Substitutions in a minibinder against the cupin protein WbuC

The target was the cupin fold metalloprotein WbuC from Pseudomonadota.

Target sequence: MTITRFDQIYLDTLCAQAGASPRLRQHRNVHTDYADPCQRLFNAITTRSYLVPHRHALSPRDETMLAVRGRLALVVFDETGEVVEVVPFGAQGGEGGHFDAQGCAGGSSGMNVAGPTDRPAAGVLVPAGTWHTVLALDDDAILFETKAGPFDPAAPKEPAPWAPAEGAAEAGAYFARLRALVGG

Starting binder sequence: MKSKEELFEEVKEDFRKYMFPTAIDPDLVDEMEEKLREKYGLDDDLFEEIAKEFEEIEYSFEDWYS

The two are predicted to dock like this:
Amino acid sequence: MTITRFDQIYLDTLCAQAGASPRLRQHRNVHTDYADPCQRLFNAITTRSYLVPHRHALSPRDETMLAVRGRLALVVFDETGEVVEVVPFGAQGGEGGHFDAQGCAGGSSGMNVAGPTDRPAAGVLVPAGTWHTVLALDDDAILFETKAGPFDPAAPKEPAPWAPAEGAAEAGAYFARLRALVGG
Amino acid sequence: MKSKEELFEEVKEDFRKYMFPTAIDPDLVDEMEEKLREKYGLDDDLFEEIAKEFEEIEYSFEDWYS
Repeated sequence: MTITRFDQIYLDTLCAQAGASPRLRQHRNVHTDYADPCQRLFNAITTRSYLVPHRHALSPRDETMLAVRGRLALVVFDETGEVVEVVPFGAQGGEGGHFDAQGCAGGSSGMNVAGPTDRPAAGVLVPAGTWHTVLALDDDAILFETKAGPFDPAAPKEPAPWAPAEGAAEAGAYFARLRALVGG
Repeated sequence: MKSKEELFEEVKEDFRKYMFPTAIDPDLVDEMEEKLREKYGLDDDLFEEIAKEFEEIEYSFEDWYS
């Protein structure tokens, strides 16, 4: 048994696969069995990846998401499909971007600049049953996610009835409106 | 003699059994698909047709997350 490292080659490979994938994102499980009580995974998401708004209510589990690389935004909806919260979160150090108090990236100072309000959250906790989606704000964005196992094939995610399906003719326009809301 | 529908259900069931490694590395998906092509003797037309169904199965596992 050896120590597994999620090094720069691992992360770069995942981003490249995301860019080449039909859904423009690439999921990779760390667990080796869907019966594992601790499900955890990396998800590399490009800025062009439309993840349909959805919820996980049938076998309810919270989802913890941490930004490993780049910047992302959680978008939370009410039951009618109106956006009620946008939560930016992003990688907290290293070679990622940085944010200043005005939210500008890469321009004013390095990521070591101190200031309680000039850094996004490292991640989010999404309660079970919350209508949500995630948008990448950088093409090299990667999140790490944990969710209590085991996998339950009888409890698929519930896509939002007020949002177009991924690949639907209307999805592009809807996605563009979501991106405009988060500042893209 | 198996119908095309019965053949595809067997191939898809085998694919589901191997699905777990594919969530680790997409290159393993191609290897598993090629192994199933050889195991079931799928010609180019049948293989191309069922490949879209493999993709849907993969997505159904991924969609439980995020």

Every structure and outcome here was a computational prediction, and none was measured at the bench.

In the first round, following Tyr59Arg/Phe61Arg in the binder's third helix, the complex was predicted to be less stable. Tyr59 had rested against the target's Arg23, and Phe61 against its Tyr34 and Phe151. The variant could not be placed reliably, perhaps because one positive charge now faced another while an aromatic patch lost its partner. The starting sequence remained the working design.

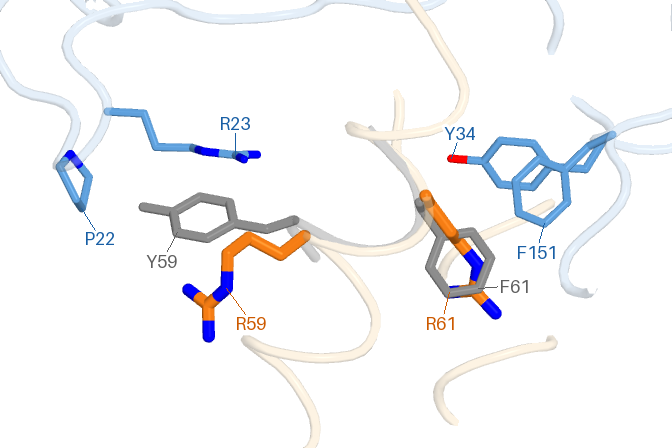
Tyr59Arg/Phe61Arg near target Arg23, Tyr34 and Phe151, with old side chains in gray, new ones in orange and target residues in blue. These views use one predicted model apiece and draw its polar contacts as dashes; some don't hold up in repeat predictions, and the text doesn't count them.

The computed affinity of Asp25Thr/Phe61Met declined relative to the working design. The binder's loop residue 25 had only grazed target Arg28, and as threonine it held no lasting contact. Met61 kept target Tyr34 but lost Phe151, and binder Tyr65 also came away from Tyr34. Thinner packing on that aromatic patch was a plausible cause.

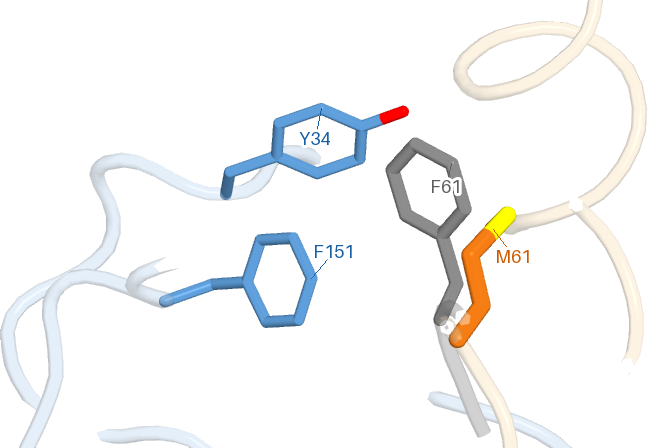
Phe61Met beside target Tyr34 and Phe151.

With Phe20Ser/Glu62Ser, the modelled complex seemed far more loosely bound. Phe20, in the binder's first helix, had brushed target Tyr34, while Glu62, in the third, had formed a salt bridge with target Arg23 and leaned on His27. No dependable pose emerged, but serine was probably too short to fill either role.

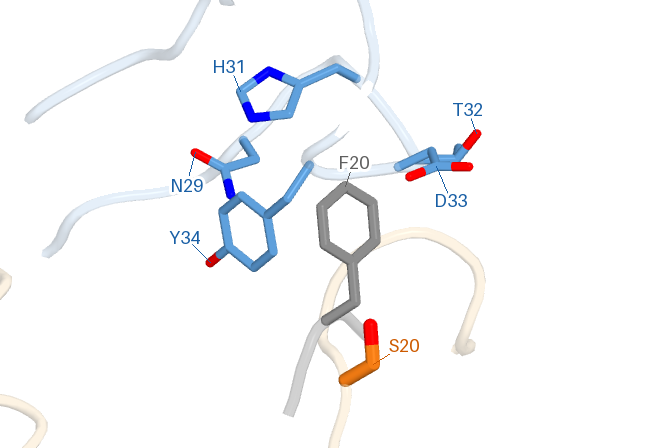
Phe20Ser near target His31, Thr32 and Tyr34, with the variant laid onto the earlier design's pose.

Once Glu62Asn/Asp63Asn/Ser66Tyr was introduced, the predicted interaction weakened sharply, leaving no convincing arrangement. The two acids had supplied salt bridges to target Arg23 and Lys157. The binder's terminal Ser66 had hydrogen-bonded to target Asn43 and Glu145, and through its backbone to His54, Glu63, His132 and Glu145. Tyrosine may have overfilled that polar pocket, although the lost charges could have mattered as much.

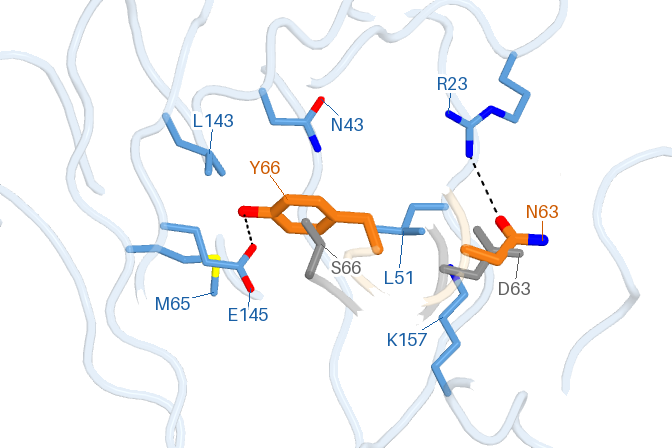
Asp63Asn/Ser66Tyr among target Arg23, Asn43, Glu145 and Lys157.

The prediction classed Phe20Asn/Ala23Tyr/Glu62Trp as affinity-reducing. Asn20 found no steady partner. In the binder's loop, Ala23 had sat against target Asn29, whereas the bulkier tyrosine only skimmed Arg28 and Thr32. Trp62 retained the packing against target His27 but could not replace the salt bridge to Arg23, and binder Tyr65 lost target Tyr34.

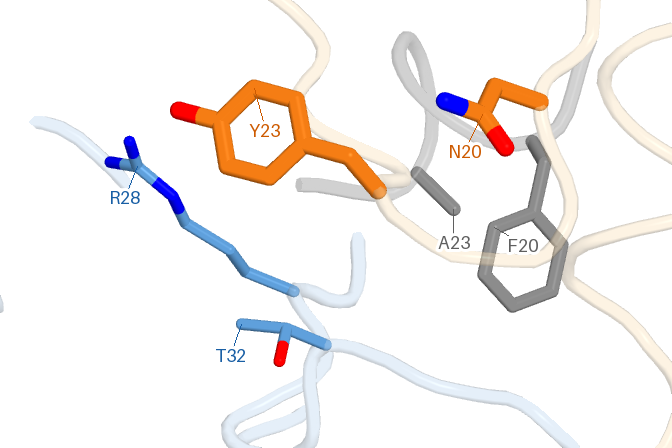
Phe20Asn/Ala23Tyr near target Arg28 and Thr32, with the old binder laid onto the new pose.

Phe20Tyr/Ala23Pro/Glu62Gln honestly looked like an improvement in the prediction, and it became the working design. Tyr20 reached target Pro153, and Pro23 lay against target His31 and Thr32 as well as Asn29. The neighbouring binder residue, Ile24, gained packing against target His27 and Asn29 and a backbone-to-backbone hydrogen bond with Asn29. Gln62 still touched target His27 and now held Arg23 by a hydrogen bond, though binder Tyr65 gave up target His27 and Tyr34. Proline restricts the backbone and may have set the loop in a useful shape, but its share of the gain could not be separated out.

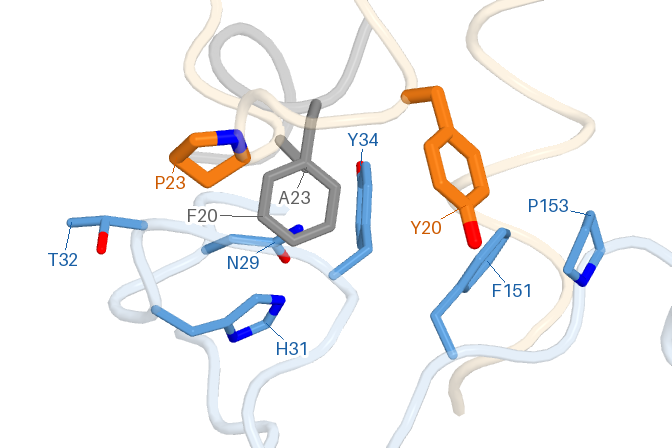
Phe20Tyr/Ala23Pro near target Asn29, His31, Thr32 and Pro153, with the old binder laid onto the new pose.

Following Thr22Glu/Tyr59Thr/Phe61Val, the modelled complex was much less stable than the new working design, and its geometry was uncertain. The binder's loop residue Thr22 had made only glancing contact with target Tyr34. Threonine and valine offered less surface to target Arg23, Tyr34 and Phe151 than the rings they replaced, and being beta-branched they may also have unsettled the third helix.

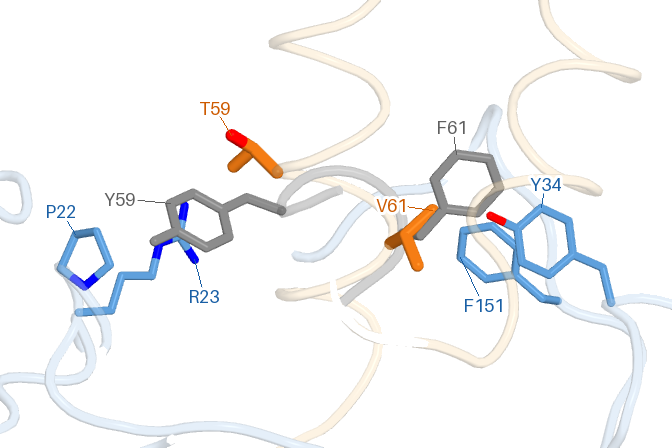
Tyr59Thr/Phe61Val beside target Arg23, Tyr34 and Phe151.

In silico, the affinity of Met19Leu/Tyr65Leu fell below that of the working design. Position 19, in the binder's first helix, lost a faint contact with target Tyr34. Tyr65, in the tail, had hydrogen-bonded to target His31 and Gln39 while nestling against His31, Leu41 and Phe151. Leucine, lacking a hydroxyl, simply packed against target His27 and Leu41. The binder shifted, bringing its Ile57 and Glu58 onto the target but pulling its Pro23 away.

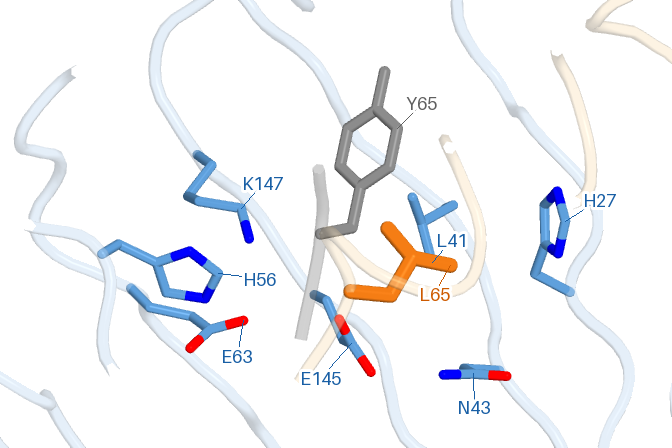
Tyr65Leu near target His27, Leu41 and Lys147.

With Phe61Ile/Asp63Glu/Ser66Asp, the predicted complex seemed more loosely bound. Ile61 kept both aromatic partners, but binder Glu63 lost the salt bridges to target Arg23 and Lys157. Asp66 traded serine's hydrogen bonds for salt bridges to target Arg23, Arg25 and Lys157, landing near the like-charged Glu166. The pose moved and binder Pro23 lost its packing, so the new ion pairs apparently did not repay what was given up.

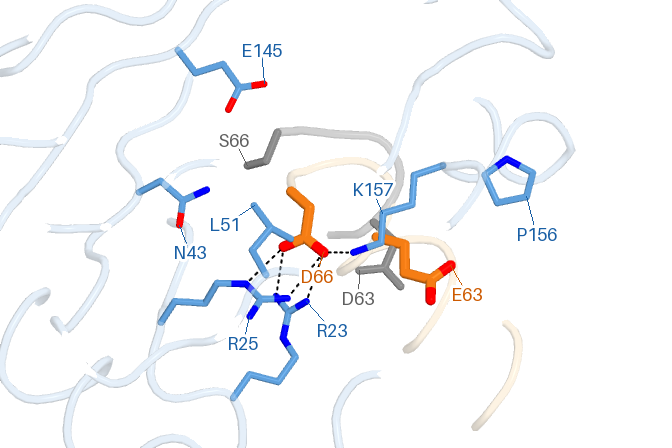
Asp63Glu/Ser66Asp among target Arg23, Arg25, Leu51 and Lys157.

Once Pro26Gln/Asp63Glu/Trp64Ile was introduced, the computed interaction weakened greatly, and no pose could be trusted. Pro26, in the binder's second helix, had rested on target Gln17, Gln26 and Arg28, and Asp63 had paired with target Arg23 and Lys157. Trp64 had lain among target Gln39, Lys147, Pro150, Phe151, Asp152 and Ala155, hydrogen-bonding to the Asp152 backbone. Isoleucine had neither the broad ring nor its donor nitrogen, which probably contributed.

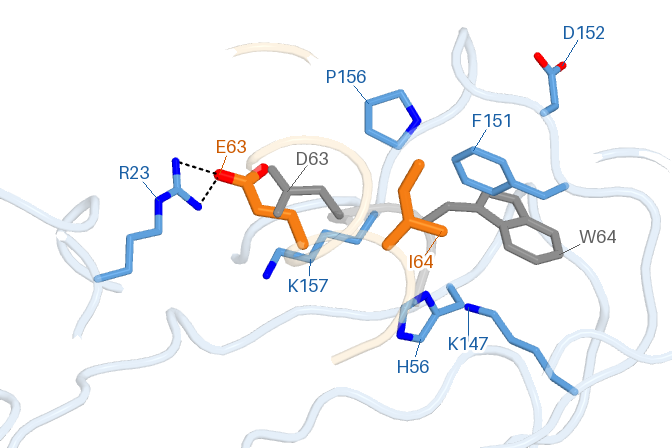
Asp63Glu/Trp64Ile near target Lys147, Phe151, Asp152 and Lys157.

Pro21Gly/Tyr65Leu was classed as reducing predicted affinity. Pro21, at the end of the binder's first helix, had lightly touched target Thr32 and Tyr34, and glycine kept neither contact. Leu65 lay against target Gln39, Leu41 and Lys147 without tyrosine's hydrogen bonds. The binder's loop also loosened, with Pro23 leaving target His31 and Thr32, and Ile24 leaving His27.

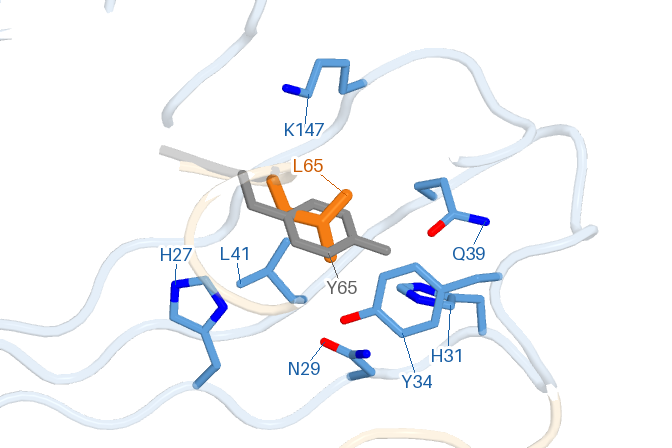
Tyr65Leu among target His31, Gln39, Leu41 and Lys147.

Frankly, Pro23His/Ser66His looked like a large step backward in the prediction, with no credible placement of the binder. It removed both the proline that fitted against target Asn29, His31 and Thr32 and the serine that sat in the polar pocket. As with tyrosine earlier, a ring at binder position 66 may have been too bulky.

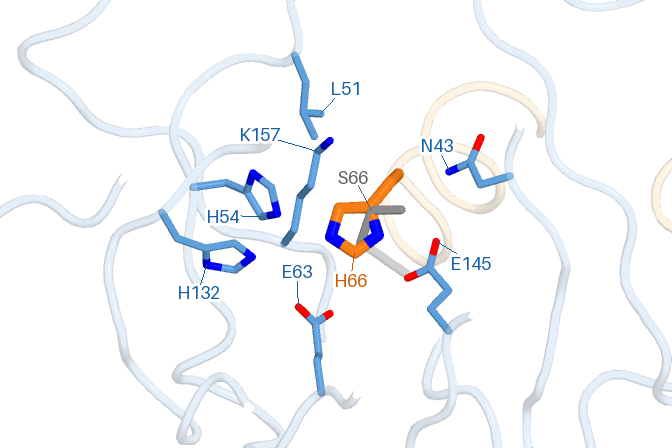
Ser66His among target Asn43, His54, Glu63, His132 and Glu145.

Following Pro21Gly/Asp27Glu/Tyr65Leu, the computed complex was less stable. Asp27, in the binder's second helix, had made a hydrogen bond to target Gln17 and a salt bridge to Arg28. Glutamate kept neither, suggesting that reach mattered as well as charge. Leu65 again lacked tyrosine's hydrogen bonds, and Gly21 merely skirted target Gln26, His27 and Arg28. In the shifted pose, binder Tyr20 met target Asn29 and His31 while Pro23 lost them.

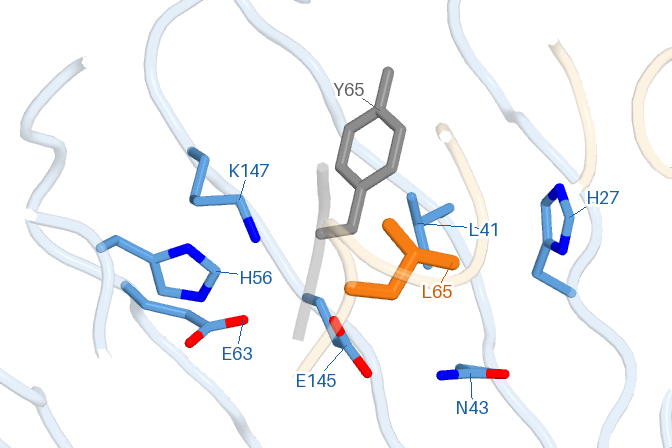
Tyr65Leu beside target His27, Leu41 and Asn43.

The modelled affinity of Asp25Trp/Pro26Glu/Trp64Asp dropped far below that of the working design, and the pose was unresolved. The substitutions took away Asp25, by then salt-bridged to target Arg28, along with the well-packed Pro26 and Trp64. A small, charged aspartate was presumably a poor match for the surface around target Pro150 and Phe151.

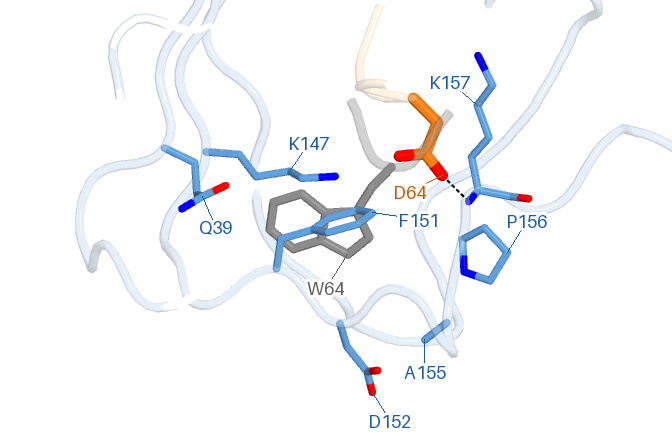
Trp64Asp near target Gln39, Lys147, Phe151 and Asp152.

With Pro21Lys/Asp25Asn, the predicted complex seemed far more tightly bound, and this became the working design. Lys21 had no persistent contact where proline had grazed target Thr32 and Tyr34, and Asn25 replaced the salt bridge to target Arg28 with a hydrogen bond. These contacts did not explain so large a gain. Relieving the helix of a proline, or making an acidic binder less negative, might have helped.

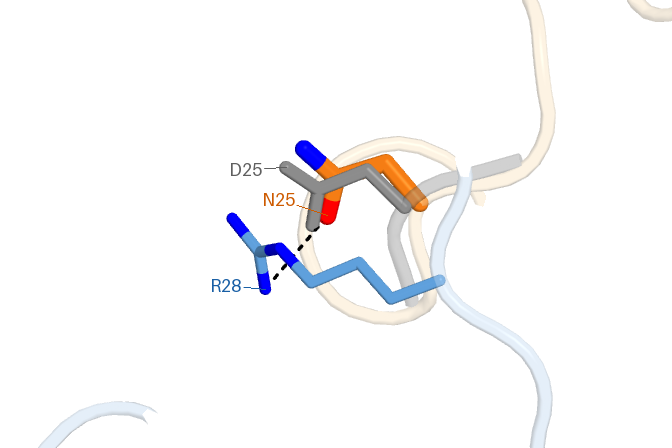
Asp25Asn beside target Arg28.

Once Ile24Leu/Phe61Tyr was introduced into that design, the modelled interaction weakened markedly. Leu24 kept the backbone hydrogen bond and packing with target Asn29 but lost His27, while Tyr61 retained target Tyr34 and Phe151. Binder Tyr20 moved from target Pro153 to Tyr34 and Phe151, and Pro23 lost target Asn29 and Asp33. Both substitutions were conservative, so the fit appeared sensitive to exact shape at one or both sites.

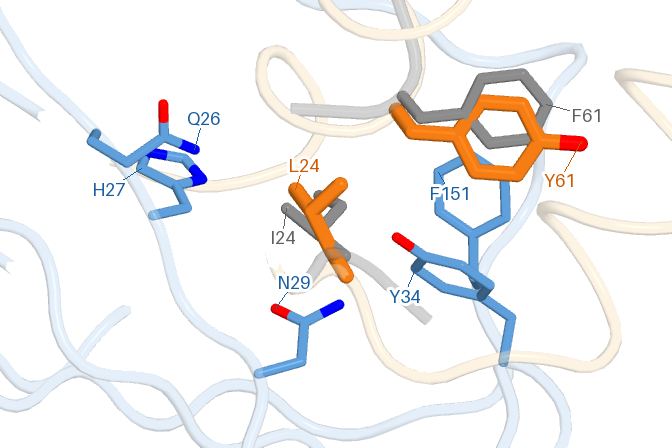
Ile24Leu/Phe61Tyr near target His27, Asn29, Tyr34 and Phe151.

Met19Leu/Ile24Gly/Asp43Ser honestly looked like a step backward in the model. Leu19 brushed target Tyr34 as methionine had, and the binder's loop position 43 stayed off the interface. Gly24 lost isoleucine's hold on target His27 and Asn29, including the backbone hydrogen bond. Binder Pro23 also shed packing, though Tyr20 gained target Tyr34 and Phe151. The contacts pointed to position 24 as the likeliest cause.

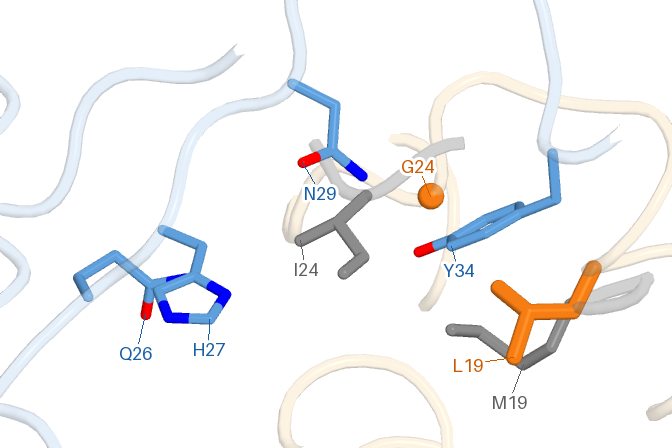
Met19Leu/Ile24Gly near target His27, Asn29 and Tyr34.

The best design overall carried Phe20Tyr/Pro21Lys/Ala23Pro/Asp25Asn/Glu62Gln. It was predicted to bind far better than the start, with a confidently modelled interface.

Final binder sequence: MKSKEELFEEVKEDFRKYMYKTPINPDLVDEMEEKLREKYGLDDDLFEEIAKEFEEIEYSFQDWYS

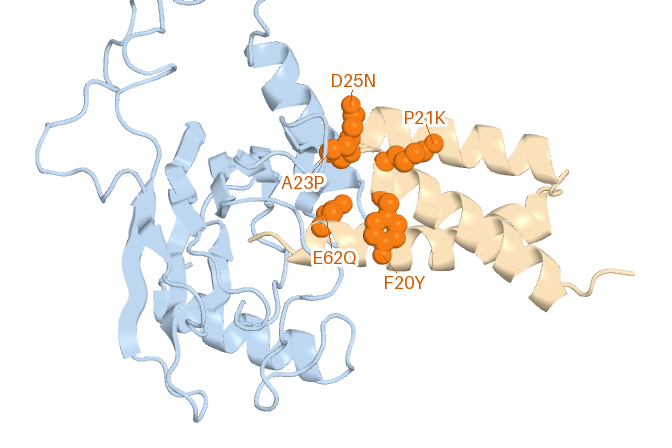
The whole final complex, with the target in pale blue, the binder in pale orange and the side chains that differ from the start as orange spheres.

The predictions favored a binder that held this target with two segments, although every round combined substitutions, so the preferences at single positions remained inferences. One segment followed the target from Gln26 to Tyr34. It did best with a compact, rigid Pro23, an Ile24 that both packed and paired backbones with target Asn29, a neutral Asn25 bonding to target Arg28, a closely packed Pro26, and the short acid Asp27 reaching target Gln17 and Arg28. Just before it, the favored binder had Tyr20 against target Pro153 and lysine in place of Pro21.

The other segment was the binder's third helix and tail. Here the predictions favored aromatic side chains, with Tyr59 on target Arg23, Phe61 on target Tyr34 and Phe151, Trp64 beside target Pro150 to Asp152, and Tyr65 bonding to target His31 and Gln39. Neutral glutamine served at binder position 62, Asp63 paired with target Arg23 and Lys157, and a small Ser66 filled the polar pocket. The changes to avoid, on this evidence, were shrinking or charging those aromatics, lengthening the binder's Asp27 or Asp63, replacing its Ile24 or Pro26, and putting a ring or an acidic side chain at its last residue.